Helical Minibinder Recognition of a Bacterial PTS EIIB Domain

A surface that mixes aromatic and aliphatic side chains with basic residues and exposed backbone poses a double problem. A binder has to cover the nonpolar patches while finding partners for the polar groups that it takes out of water. The target here, a bacterial PTS EIIB type-5 domain-containing protein, presented such a surface to an 80-residue minibinder. None of these binders was made or assayed; all structures and binding effects are predictions.

Target sequence: MADLATPPEHEATPQEEHPMSDYKSVTISKGRGGWGGPLVITPTADKPLIYSVTGGGIHPVAARIAELTGGQAFDGFKSSAPFDKIAVAVIDCGGTARVGVYPMKKVMTVDVHATSPAGPLASFIKEEIFVSGVGVNDVVEK

Starting binder: QKRKEKLLKRAIKLFLELIEKIRNKEDNDKDDIEIIHIAMDIFDDALDIYEKNEDGDDEEVEEALERLIKFFEKMLKKYQ

In silico complex, binder last:
Amino acid sequence: MADLATPPEHEATPQEEHPMSDYKSVTISKGRGGWGGPLVITPTADKPLIYSVTGGGIHPVAARIAELTGGQAFDGFKSSAPFDKIAVAVIDCGGTARVGVYPMKKVMTVDVHATSPAGPLASFIKEEIFVSGVGVNDVVEK
Amino acid sequence: QKRKEKLLKRAIKLFLELIEKIRNKEDNDKDDIEIIHIAMDIFDDALDIYEKNEDGDDEEVEEALERLIKFFEKMLKKYQ
Repeated sequence: MADLATPPEHEATPQEEHPMSDYKSVTISKGRGGWGGPLVITPTADKPLIYSVTGGGIHPVAARIAELTGGQAFDGFKSSAPFDKIAVAVIDCGGTARVGVYPMKKVMTVDVHATSPAGPLASFIKEEIFVSGVGVNDVVEK
Repeated sequence: QKRKEKLLKRAIKLFLELIEKIRNKEDNDKDDIEIIHIAMDIFDDALDIYEKNEDGDDEEVEEALERLIKFFEKMLKKYQ
């Protein structure tokens, strides 16, 4: 499938029809000291965002996910978008509410910080929706 | 069922409601984003107190959760 970058061939049939967005999948595995996953992430037209909430702009892990999947990197630290538009949230924190809010809303969550579920919200943080300790090399094209 | 658990469930409900209202606001600004960060920080502080007092002093936990709930209720009025 073609990625969403604008290569020359995106105009294969200019035209009365537009091709569907060709999103690809990645598998994201826990890194050193991490927990959970692996997650398979495939953006869709309804959930296109790779939602980076690490501070300092788009985190390299979020950028890598966007690059491989065709999803839209979004700086969720300086602005916000509805939860239902998020293909995956990328966080870098150990705080219980900051770690828990995305799993509580059933948003796939990638944590750069190497953490495990703990505290009063731990029951929402399941290995099917959360993976931690993730670096750029833990994001692999499926 | 302990009162602290009822308060935690209410705090979670209000937190998620507040965060969702702000995230769904069409024209959110710097102040709206700041409130999200404050809400996360304050909730984390209360959850830390909850965790550190798991073995018995419910009064400190309940007071922390009650302050948190009042904050969320106040902020939710702003976004009605």

The binder met the target through its first two helices. Each step edited the parent sequence, meaning the best design up to that point, and was judged against it.

The first step, H37A, was predicted to be severely damaging. From the second helix, the histidine had rested against target F77 and hydrogen-bonded to its backbone, while its own backbone bonded to target R98. The variant could not be placed reliably on the target, which suggested that the ring helped to position the helix.

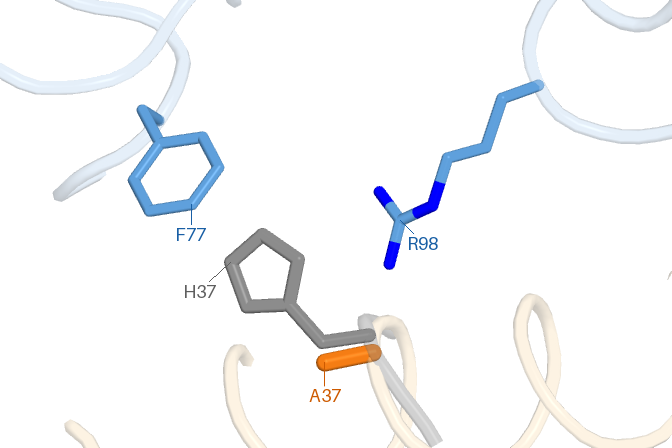
H37A is overlaid on the parent's pose near target F77 and R98, with the old side chain gray, the new one orange and target residues blue. Each close-up shows one of several predicted models, with close polar atoms joined by dashes; the text follows the consensus of the predictions, so the two can differ.

R23V with H37V gave a far poorer predicted binder. In the first helix, R23 had lain against target Y51, F83 and Y102 and hydrogen-bonded to both tyrosines. Valine has neither the reach nor the polar groups of the residues it replaced. No dependable binding geometry emerged, and the harm could not be divided between the edits.

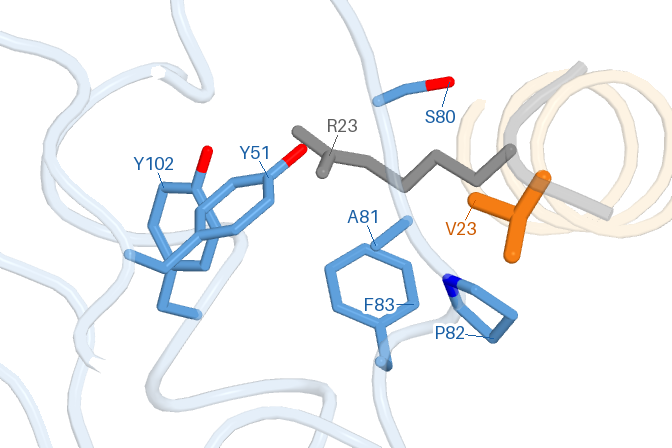
R23V is overlaid on the parent's pose beside target Y51, F83 and Y102.

With M40E and L47W, both in the second helix, predicted affinity fell. M40 had touched target R98 and V101; glutamate made a salt bridge to R98 but left V101. L47 had fitted among target T96, A97, P120 and L121, whereas tryptophan met only G119 and P120. Either loss of nonpolar contact could have outweighed the new ion pair.

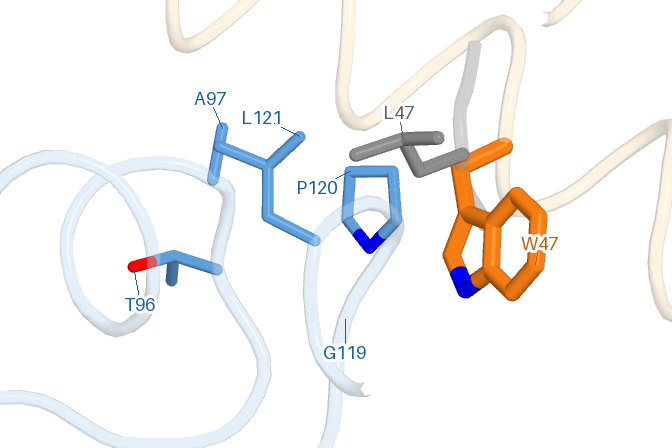
L47W is shown with target T96, A97, G119, P120 and L121.

The L16Q variant was expected to be a much weaker binder. This first-helix leucine had leaned on target M104 and K105, whose long side chains offer nonpolar surface. An amide probably suited that patch badly, although the variant's placement was too uncertain to show new contacts.

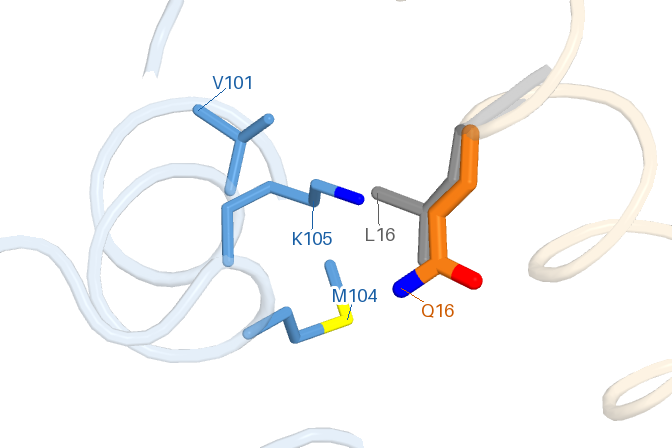
L16Q is overlaid on the parent's pose near target V101, M104 and K105.

L47I was predicted to be harmful. Isoleucine stayed against target T96, P120 and L121 but lost A97, and binder D44 no longer rested on target T96. Binder L8 and E51 reached target P120 without making up the difference. Branching nearer the backbone seemed to spoil the fit despite similar hydrophobicity.

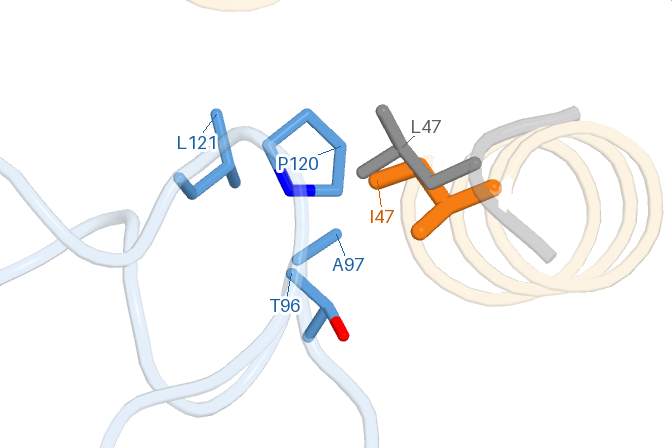
L47I is shown among target T96, A97, P120 and L121.

R23M was predicted to be highly advantageous, and this variant replaced the starting binder as the parent sequence. Methionine gave up the hydrogen bonds to the target tyrosines and the contact with Y102, but kept Y51 and F83 and added S80 and A81. Arginine's bonds may not have repaid the cost of partly burying its charge, whereas a flexible, neutral chain could fill this aromatic corner without that cost.

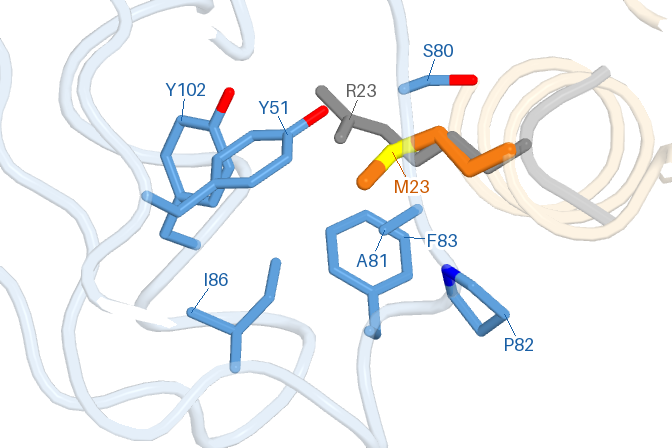
R23M is shown with target Y51, S80, A81, F83 and Y102.

Predicted affinity fell steeply with E20Y. In the first helix, glutamate had lain against target F83 and formed a salt bridge with target K105, while tyrosine only grazed them. The ring apparently gained nothing from its aromatic neighbour to replace the charge pair.

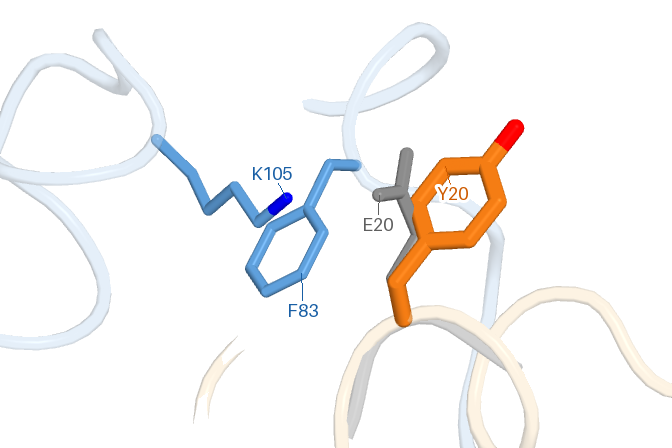
E20Y is shown beside target F83 and K105.

N28P with I35T gave a better predicted binder, and both edits joined R23M in the parent sequence. The loop residue N28 had hydrogen-bonded to target S80, whereas proline merely brushed S79 and S80. Position 35, in the second helix, had no lasting target contact before or after. The contacts did not explain the gain; proline may have stiffened the loop, but neither edit was tried alone.

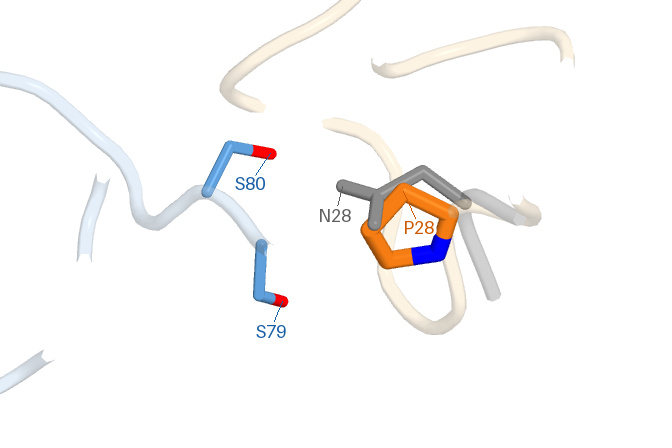
N28P is shown near target S79 and S80.

M40W was predicted to be tolerated, with no clear gain, and was not kept. Tryptophan retained target R98 and V101 and reached A97 and Y102. Elsewhere, binder M23 traded target Y51 for P82, and binder I12 and E51 met target M104 and G119, respectively. The rearrangement may have offset any benefit of the broader surface.

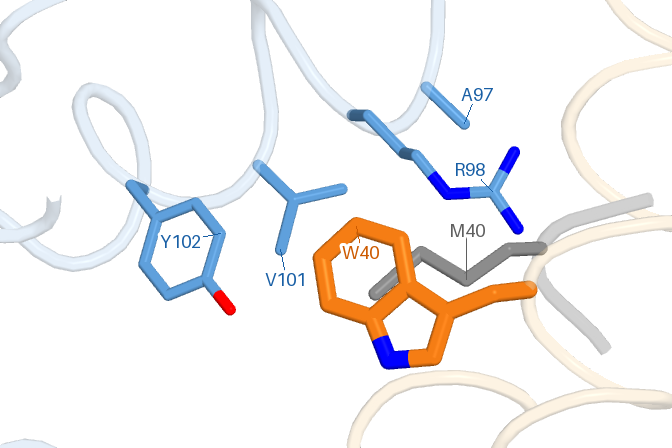
M40W is shown with target A97, R98, V101 and Y102.

Combining Q1G with M40W left predicted affinity about level, and the parent sequence stood. The binder's first residue made no persistent target contact in either form, and tryptophan reproduced the contacts of the preceding step.

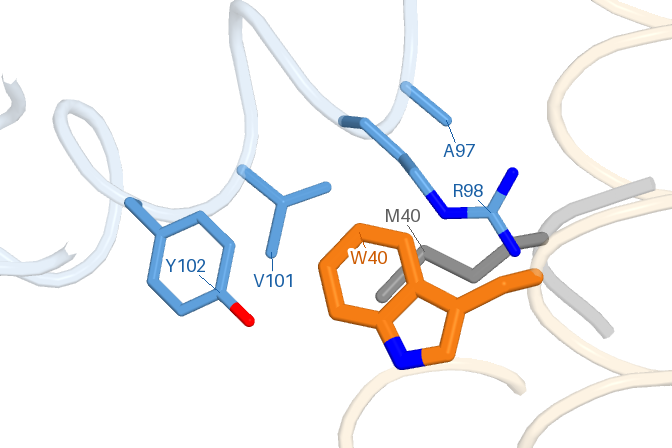
M40W, made alongside Q1G, is shown with target A97, R98, V101 and Y102.

The L47H variant was expected to be a weaker binder. Histidine hydrogen-bonded to target T96 and still lay against it and P120, but lost A97 and L121. Like isoleucine and tryptophan, it failed to keep target A97, suggesting that leucine's fit mattered more than an added polar bond.

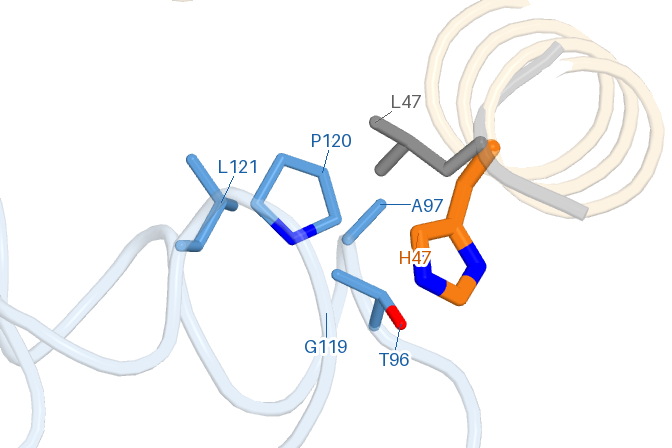
L47H is shown among target T96, A97, G119, P120 and L121.

I22A with Y50F was predicted to be damaging. Position 22, in the first helix, only skimmed target S80 in both forms, and either ring at position 50, in the second, rested on target P120. The contacts left the decline unexplained, though alanine might have loosened the binder's own core.

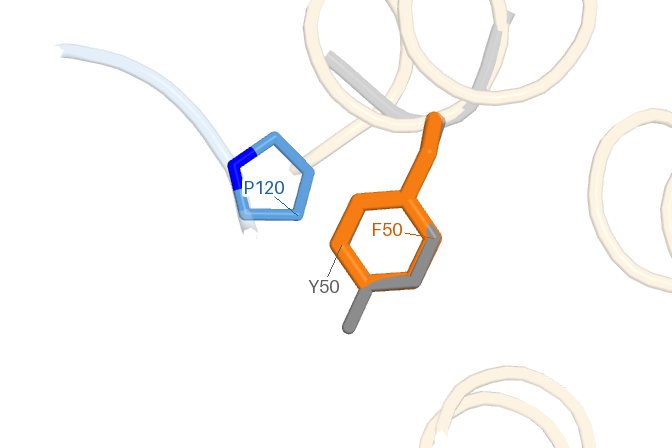
Y50F is shown against target P120.

M40W with D48E was predicted to be harmless but no improvement, so neither edit was retained. Neither acid at second-helix position 48 engaged the target consistently, and tryptophan again spread onto target A97 and Y102 while binder M23 left target Y51.

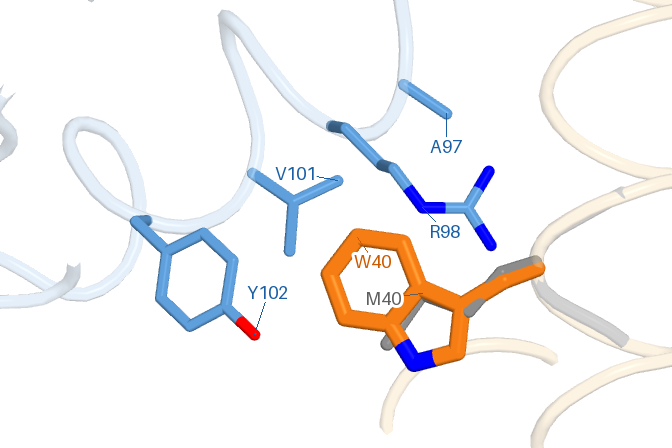
M40W is shown with target A97, R98, V101 and Y102, with the parent overlaid on the variant's pose.

I38E with Y50W made little difference to predicted affinity, and the parent sequence was unchanged. Position 38, in the second helix, held no stable target contact with either residue. Tryptophan covered target P120 as tyrosine had, so the larger ring appeared to add little.

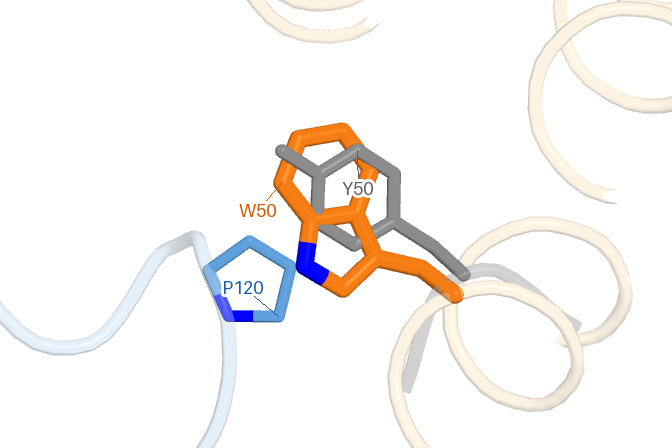
Y50W is shown against target P120.

P28S with D44H produced a poorer predicted binder. Serine restored the loop's hydrogen bond to target S80. In the second helix, D44 had sat against target G95 and A97 and hydrogen-bonded to the backbone of T96 and A97, but histidine made only glancing contact there. A carboxylate suits exposed backbone NH groups at the start of a helix, so its loss was a plausible cause, although removing the proline may also have contributed.

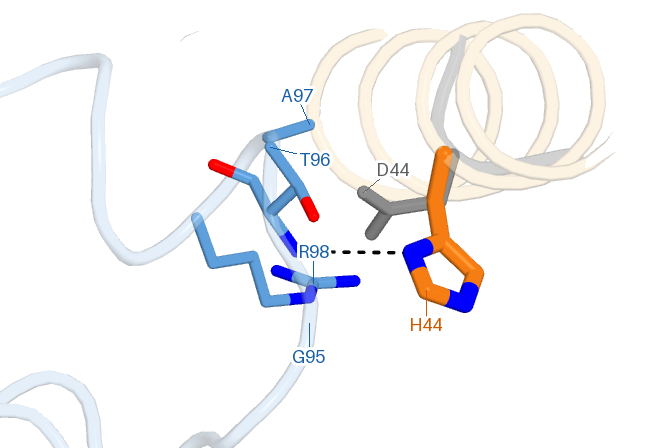
D44H is shown with target G95, T96, A97 and R98.

M40Y was predicted to be harmful. Tyrosine kept methionine's contacts with target R98 and V101 and added A97, so lost contact was no explanation. Since tryptophan had been tolerated, bulk alone was also unlikely; the hydroxyl may have been buried without a partner.

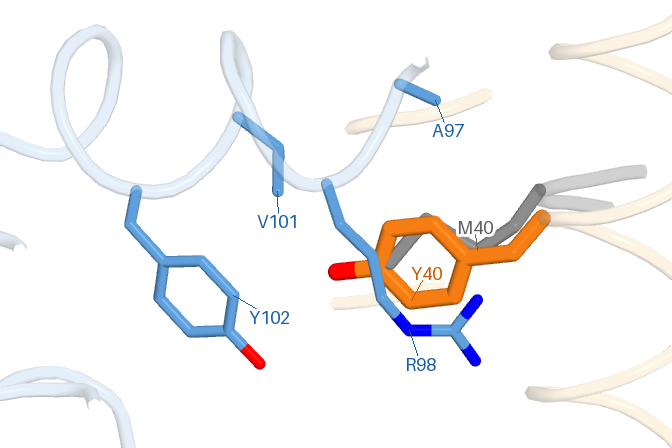
M40Y is shown with target A97, R98, V101 and Y102.

The best design overall carried R23M, N28P and I35T. It was expected to be a much stronger binder than the starting sequence, and its interface was modelled with confidence.

Final binder: QKRKEKLLKRAIKLFLELIEKIMNKEDPDKDDIETIHIAMDIFDDALDIYEKNEDGDDEEVEEALERLIKFFEKMLKKYQ

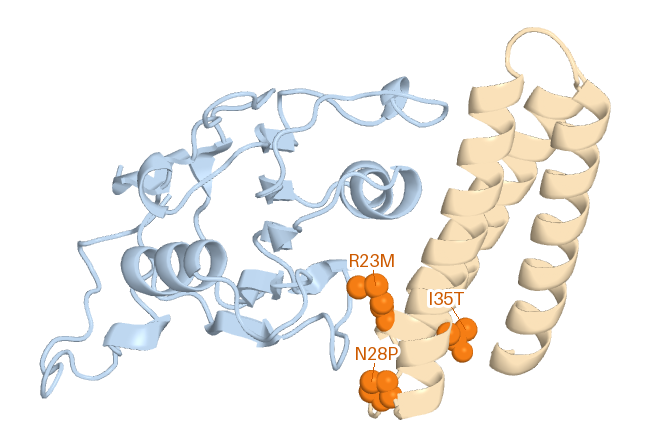
The final complex is shown with the target pale blue, the binder pale orange and the side chains from R23M, N28P and I35T as orange spheres.

Against this target, the predictions favored nonpolar binder side chains of the proper shape: methionine at 23 beside target Y51 and F83, leucine at 16 on target M104 and K105, and leucine at 47 between target A97 and L121. Methionine or tryptophan served at 40, and tyrosine or tryptophan at 50. Binder I12, F15, I19, I33 and F43 completed the nonpolar face but were never varied.

Among polar residues, the predictions favored binder H37 against the backbone of target F77, binder E20 paired with target K105 and, less certainly, binder D44 at the backbone of target T96 and A97. The salt bridge from binder D41 to target R98 went unprobed, and binder P28 and T35 were supported only as a pair. The predictions argued against shortening H37, exchanging the charge at 20 for a ring, placing polar groups at 16 or 47, reshaping L47, or putting tyrosine at 40. An added hydrogen bond or a wider contact surface did not by itself make a better predicted binder.